# Editing a minibinder against a streptococcal acetyltransferase

The target is [ribosomal protein bS18]-alanine N-acetyltransferase from Streptococcus sp. DD13.

Target sequence: MIEMREINGLEEEQVSSIEELLRLVYGASSWTRQQIQSNLSLESSRYLGAWREGKLVALLVLHLMGQEQEILQLVVDPDCRRQGLARLLLEQLEQYGPQTFLEVRRSNHAARTLYQKIGFKEIGIRKNYYHAPIEDAFVLRREIER

Starting binder sequence: MRRERWSDEEYVRQFRALVRAADGAFPPETRFALFSRMFRRLPPEAARRLLAEYGPYLEEALRAFRENGNGPQAGEV

Predicted complex (target, then binder):
């Protein structure tokens, strides 16, 4: 059973779970523990976790800006991918605001397909936005109908 | 939980708060994404004010990003 809950960072185990998941996915280029703690402390930050049997298996990190938000992280435990967890987290965006933005690697066709299916549209390209390797980013926007 | 639309003055206040928080809370590319998002929604007057106030900082942040940035990746799904 997947439980979705906001994470407030008040317990060290919550921070450790986030750090472990991000490290598993991004390795050495993941956010540091200090960055996670500092980001969690911002009033504009929202962390939404998907938990399975007490383990954090997917995470959505948002930065709120009025009635809009930016996705800063959307990650799924590699062992749990393609089970609809990212889609379940993205369905929760309605509770935060009507417009959501993100960047995604040009080569990440699976994520781009997922985002397109749930209503994100390409609105631009940032040239050479990503490094290791150097790659363009698509900028995507989803607007929830009023 | 309700979130209201921000006024121009609230966007300016939030931009300044983001600048103050940036050295601990965000890698450079995340700052760039958030700054550019905020600028797109501002009326021209507010945008000009922020550019006048933070132009050198924004130029330095962009330079640092081009040379050393690692982007957050919202695509590991």
């Amino acid at each position: 059973m997947i439980e979705m809950r906001e994470i407030n960072g008040l317990e060290e185990e919550q921070v450790s779970s986030i750090e472990e998941l991000l490290r598993l996915v991004y390795g050495a280029s993941s956010w540091t523990r200090q960055q996670i703690q500092s980001n969690l402390s911002l009033e504009s930050s929202r962390y939404l976790g998907a938990w399975r049997e007490g383990k954090l298996v997917a995470l959505l990190v948002l930065h709120l800006m009025g009635q809009e938000q930016e996705i800063l992280q959307l990650v799924v435990d590699p062992d749990c991918r393609r089970q609809g967890l990212a889609r379940l987290l993205l369905e929760q965006l309605e509770q935060y605001g009507p417009q959501t933005f993100l960047e995604v690697r040009r080569s990440n066709h699976a994520a781009r397909t997922l985002y397109q299916k749930i209503g994100f549209k390409e609105i631009g390209i940032r040239k050479n936005y990503y490094h290791a390797p150097i790659e363009d980013a698509f900028v995507l926007r989803r607007e929830i109908e009023r | 939980m309700r979130r209201e639309r921000w006024s121009d003055e609230e966007y300016v206040r939030q931009f300044r708060a983001l600048v103050r928080a940036a050295d601990g809370a965000f890698p450079p590319e995340t700052r760039f994404a958030l700054f550019s998002r905020m600028f797109r929604r501002l009326p021209p007057e507010a945008a000009r004010r922020l550019l006048a106030e933070y132009g050198p900082y924004l130029e330095e942040a962009l330079r640092a990003f081009r040379e050393n940035g690692n982007g957050p990746q919202a695509g590991e799904v």

All structures and outcomes here are computed predictions, and none has been checked by experiment.

## Q to R at position 73

Problem. Binder loop residue Q73 lies against target Y26 and Y130, and its backbone hydrogen-bonds to Y26. Is changing it to R bad news for predicted binding?

Solution. No, the news is neutral, and the starting design remains the incumbent, the best so far. R73 keeps the Y26 contacts, trades Y130 for the target's own Q73, and hydrogen-bonds to the target backbone at S29, L72 and L74. Another long polar side chain apparently serves about as well.

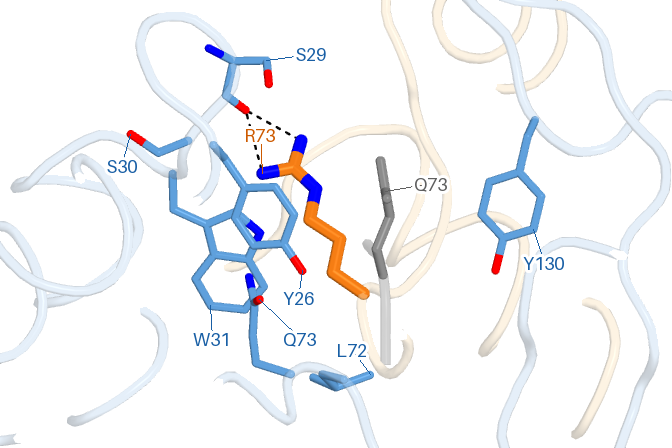
Q to R at position 73, with the old side chain gray, the new one orange, and target residues including Y26, S29 and Y130 blue. The close-ups each come from a single predicted structure, whose polar contacts are dashed; only those that persist from model to model count as bonds in the text.

## W to L at position 6

Problem. Binder loop residue W6 rests on target M65 and G66. Is an edit to L expected to enhance or reduce affinity?

Solution. It is expected to reduce it, so W6 stays. The mutant cannot be placed reliably on the target, leaving its contacts unknown. Perhaps L cannot replace the broad surface of the ring.

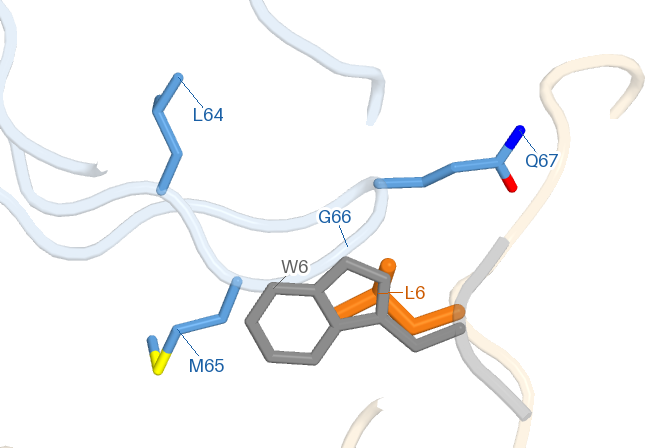
W to L at position 6, with the mutant laid onto the earlier pose beside target L64, M65, G66 and Q67.

## A to I at position 74

Problem. In the binder's C-terminal tail, A74 hydrogen-bonds through its backbone to target Y115. Is an edit to I likely to hurt the interaction?

Solution. No, the predicted interaction stays about the same, and the incumbent stands. I74 leans against Y115 without the hydrogen bond, so added nonpolar contact may offset the lost polar one.

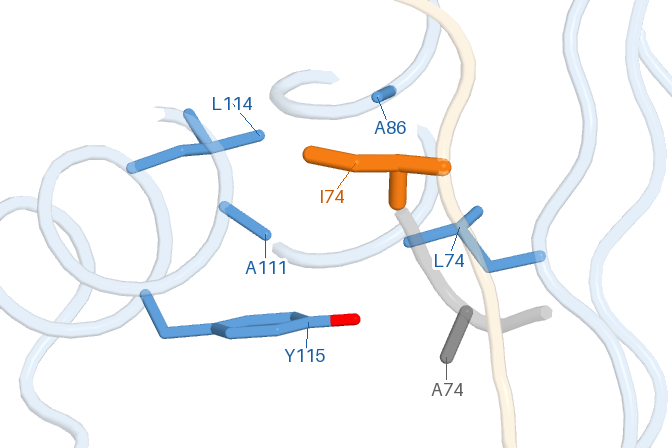
A to I at position 74, with the old binder laid onto the new pose near target L74, L114 and Y115.

## R to S at position 66

Problem. R66, in the binder's third helix, makes a backbone hydrogen bond to target H131. How is predicted binding affected by an edit to S?

Solution. Hardly at all, and the edit is not kept. S66 makes the same bond, which suggests that the backbone does the work here.

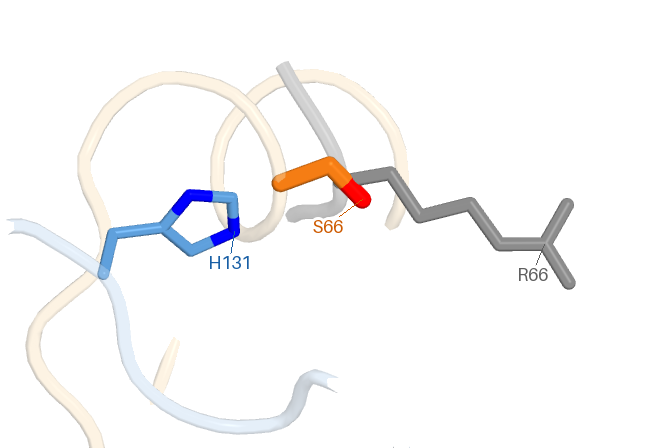
R to S at position 66, beside target H131.

## P to Q at position 72

Problem. Binder tail residue P72 only grazes target L72, Q73 and Y130. Would the Q mutant be a stronger or weaker candidate for binding?

Solution. Stronger, by prediction, and it becomes the incumbent. Q72 settles against target Y26, while elsewhere binder R3 gains a hydrogen bond to the backbone of target E68. The longer, more flexible side chain probably reaches surface that the compact ring cannot.

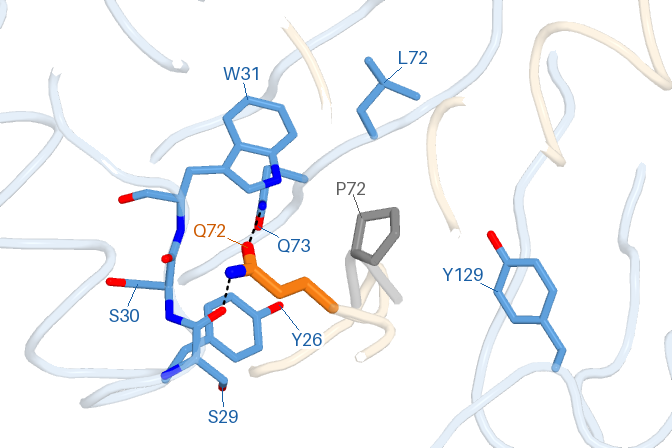
P to Q at position 72, among target Y26, S29, W31 and Q73.

## M to F at position 38

Problem. M38, in the binder's second helix, sits against target M65. Does an edit to F spell trouble for predicted binding?

Solution. No, predicted binding rises, and F38 joins Q72 in the incumbent. F38 still meets M65, and a rigid aromatic ring may fit that sulfur-containing side chain better. The binder's first helix also changes partners, which may contribute: R13 gains a salt bridge and Q14 a hydrogen bond to target E43, while binder A25 leaves target S38 and N39.

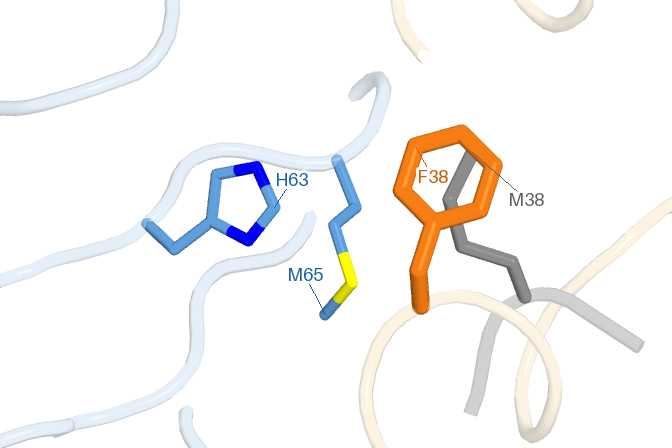
M to F at position 38, beside target H63 and M65.

## W to L at position 6, with F38 and Q72 present

Problem. Binder W6 now covers target L64 as well as M65 and G66. In this setting, should L be expected to raise or lower affinity?

Solution. It is expected to lower it greatly, and W6 is retained. L6 reaches M65 and G66 but not L64, and binder Q14 loses its bond to target E43. Both tests of this edit suggest that the patch needs a broad side chain as well as a hydrophobic one.

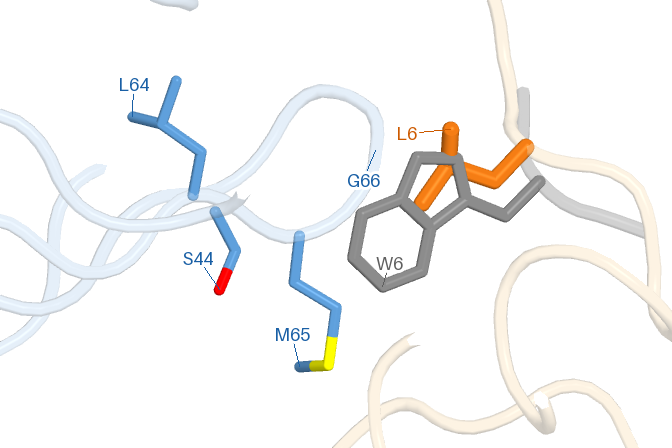
W to L at position 6, near target S44, L64, M65 and G66.

## R to P at position 5

Problem. Binder loop residue R5 touches target Q67. Is replacing it with P likely to harm the interaction?

Solution. No, the modelled interaction is about unchanged, so the incumbent holds. P5 also touches Q67, suggesting that this contact needs neither length nor positive charge.

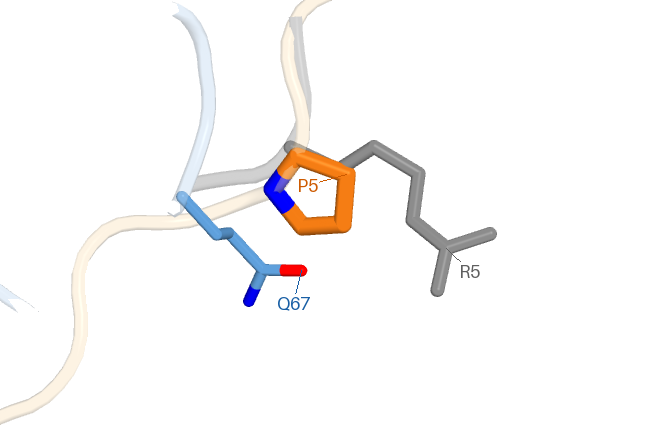
R to P at position 5, beside target Q67.

## Q to F at position 73

Problem. Binder Q73 contacts target Y26 and Y130, with its backbone bonded to Y26. How does computed binding respond to F here?

Solution. Negatively, and Q73 stays. F73 keeps the backbone bond but lies against target W31 and Q73 instead. Binder G71 and A74 lose their hydrogen bonds to target Y129 and Y115, respectively. A hydrophobic side chain seeking different partners may pull the neighboring tail out of place.

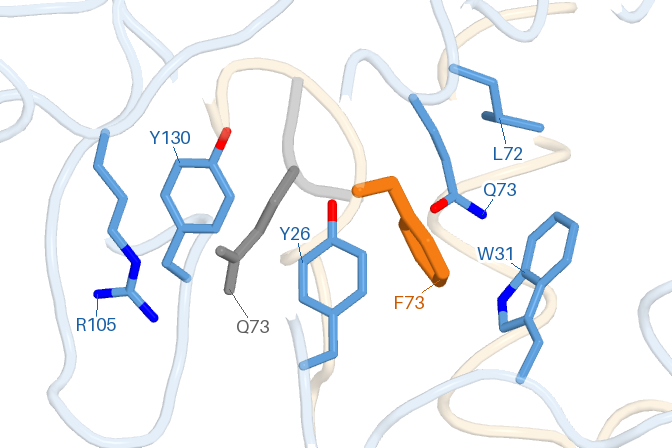
Q to F at position 73, among target Y26, W31, Q73 and Y130.

## R to E at position 41

Problem. R41, in the binder's second helix, forms a salt bridge with target E68 and rests on F101. Would the E mutant make a stronger or weaker candidate?

Solution. Far weaker, according to the prediction, and it is discarded. No dependable binding pose emerges. The likely cause is that reversing the charge removes the salt bridge and brings an acid toward the already acidic E68.

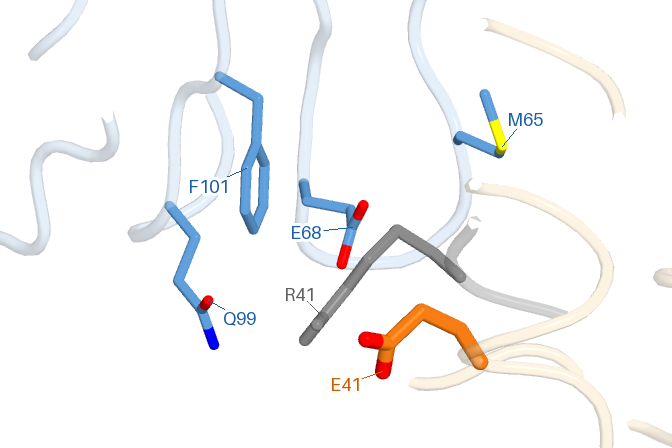
R to E at position 41, near target M65, E68 and F101.

## F to V at position 65

Problem. F65, in the binder's third helix, lies against target Y129. Is an edit to V bad news for modelled binding?

Solution. Yes, modelled binding suffers, and F65 remains. V65 has no lasting contact with the target, and binder G69 and N70 lose their hydrogen bonds to target H131. V is probably too short to reach Y129 and steady the start of the tail.

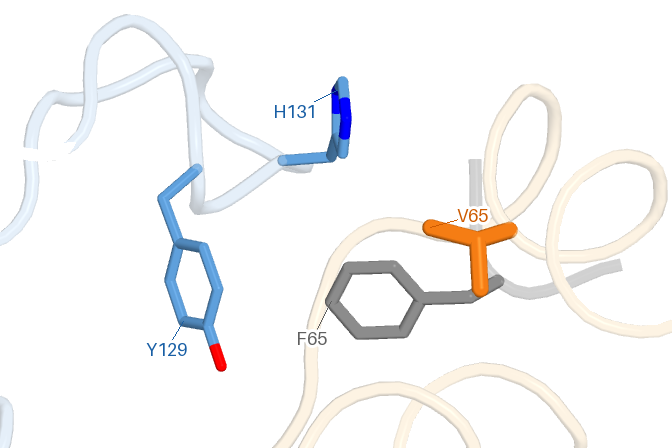
F to V at position 65, near target Y129 and H131.

## G to P at position 71

Problem. Binder tail residue G71 shares a backbone-to-backbone hydrogen bond with target Y129. Is P here expected to be affinity-enhancing or affinity-reducing?

Solution. It is expected to be strongly enhancing, and P71 joins F38 and Q72 in the incumbent. The hydrogen bond goes, but the ring nestles against target Y129 and Y130. Binder Q72 also gains hydrogen bonds to target W31 and the backbone of S29. P suits aromatic surfaces, and its rigidity may hold the tail in a shape that fits.

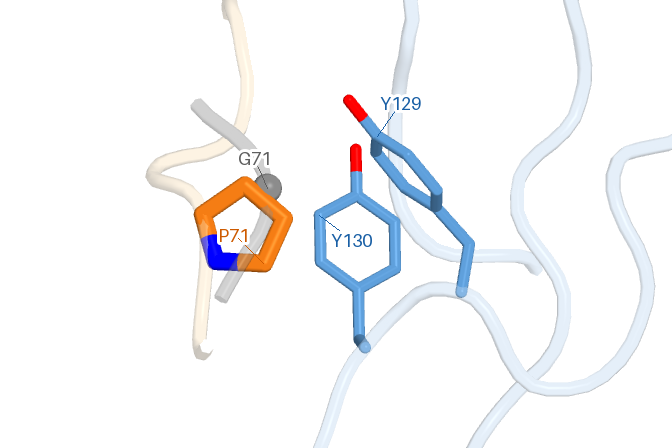
G to P at position 71, beside target Y129 and Y130.

## Y to Q at position 11

Problem. Y11, in the binder's first helix, only brushes target M65 and G66. Is an edit to Q likely to hurt the interaction?

Solution. Yes, it is predicted to hurt badly, so Y11 stays. Q11 makes no consistent target contact, and binder N70 loses its bond to the backbone of target H131. These contacts do not explain so large a drop; Y11 might support the binder's own fold.

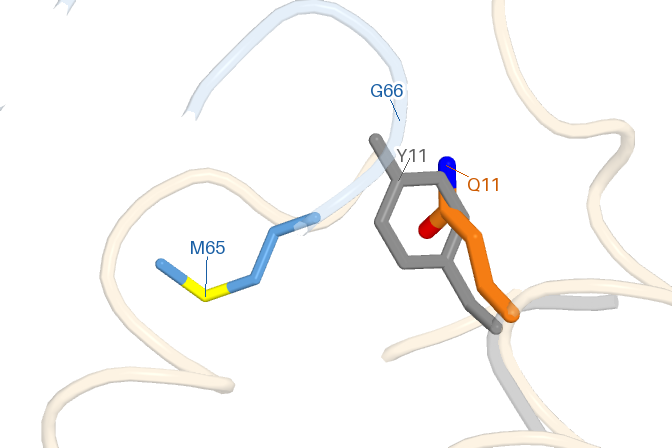
Y to Q at position 11, near target M65 and G66.

## E to I at position 76

Problem. Binder tail residue E76 touches target V25, Y26 and V75, while its backbone bonds to target L74, V76 and R81. What does an edit to I do to predicted binding?

Solution. It weakens predicted binding, and the incumbent stands. I76 keeps most of these contacts but loses V75 and the bond to R81. An acidic residue plausibly suits the neighborhood of positively charged R81 better than a branched hydrophobic one.

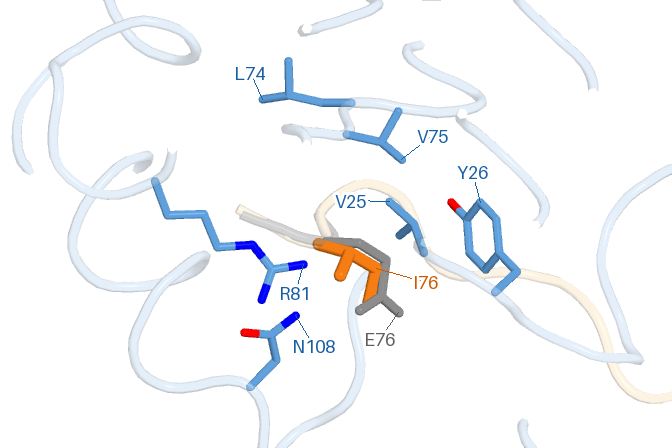
E to I at position 76, among target V25, Y26, V75 and R81.

## V to T at position 77

Problem. The binder's terminal V77 sits among target L74, V76, A86 and A111. Would the T mutant be a stronger or weaker candidate?

Solution. Much weaker, the prediction says, and V77 is kept. T77 merely skims L74, and binder N70 and P71 lose contact with target H131 and Y129, respectively. T is nearly the shape of V, so the likely cost is placing a hydroxyl in a nonpolar pocket.

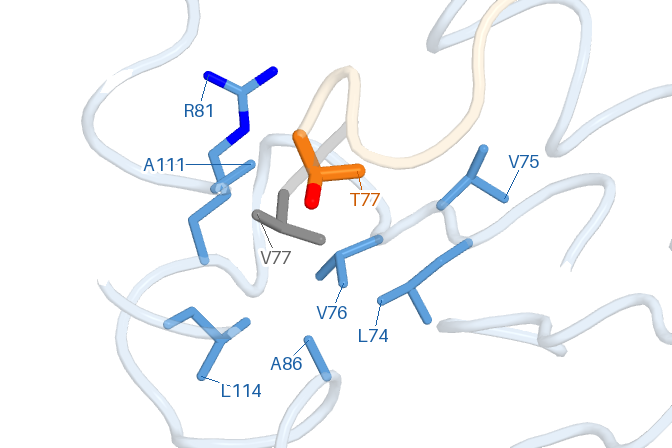
V to T at position 77, among target L74, V76, A86 and A111.

## A to L at position 25

Problem. A25, in the binder's first helix, fits against target Q34 and Q35. Is L here a setback for predicted binding?

Solution. Yes, predicted binding falls, and the edit is dropped. L25 loses that close fit and instead bonds through its backbone to Q35. This polar surface may have little room for a larger hydrophobic group.

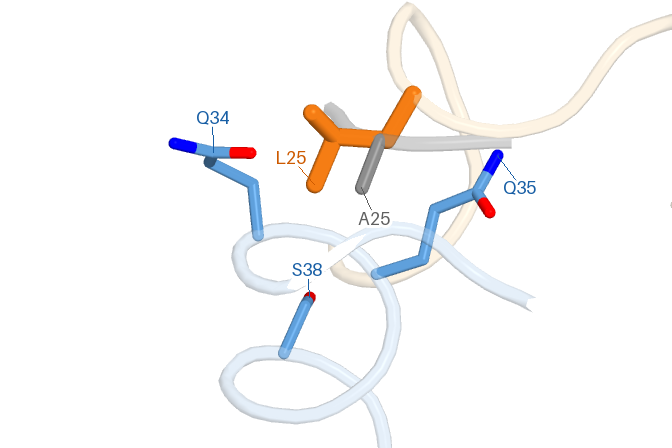
A to L at position 25, beside target Q34, Q35 and S38.

## Q to L at position 73

Problem. Binder Q73 now lies among target V104, R105, N108 and Y130. Its side chain hydrogen-bonds to N108 and the R105 backbone, and its own backbone to target Y26. Is L expected to enhance or reduce affinity?

Solution. It is expected to reduce it sharply, so the incumbent stays. L73 loses those bonds and touches only target W31, while binder P71 comes away from target Y130. With R tolerated earlier and both F and L unfavorable, this position seems to need a polar side chain that donates hydrogen bonds.

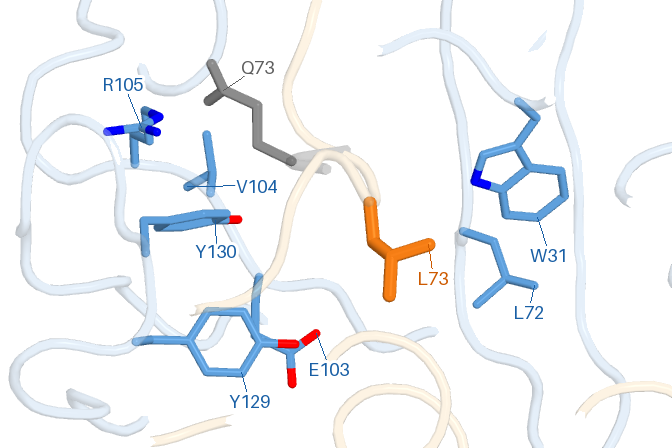
Q to L at position 73, among target W31, V104, R105 and Y130.

## The resulting design

The best design carries P to Q at position 72, M to F at position 38 and G to P at position 71. It is predicted to bind far better than the start, with a confidently modelled interface.

Final sequence: MRRERWSDEEYVRQFRALVRAADGAFPPETRFALFSRFFRRLPPEAARRLLAEYGPYLEEALRAFRENGNPQQAGEV

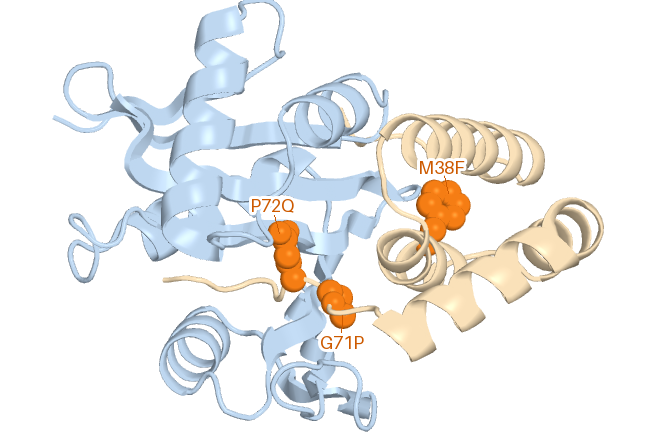
The whole final complex, with the target pale blue, the binder pale orange, and side chains that differ from the start as orange spheres.

## What this target wants from a binder

The predictions favor a closely fitted binder tail: rigid P71 against target Y129 and Y130, polar Q72 reaching target S29 and W31, and polar Q73 bonding to target R105 and N108. They also favor acidic E76 near target R81 and nonpolar V77 in the pocket formed by target L74, V76, A86 and A111.

In the rest of the binder, they favor aromatic W6 and F38 around target M65, aromatic F65 on target Y129, positive R41 opposite target E68, and small A25 against target Q34 and Q35. Binder Y11 appears worth keeping despite its slight contact, whereas positions 5, 66 and 74 each tolerate the one edit tried.

The predictions argue against shrinking the binder's aromatics at 6, 11 and 65, reversing the charge at 41, adding bulk at 25, placing hydrophobic residues at 73 or 76, or introducing a hydroxyl at 77.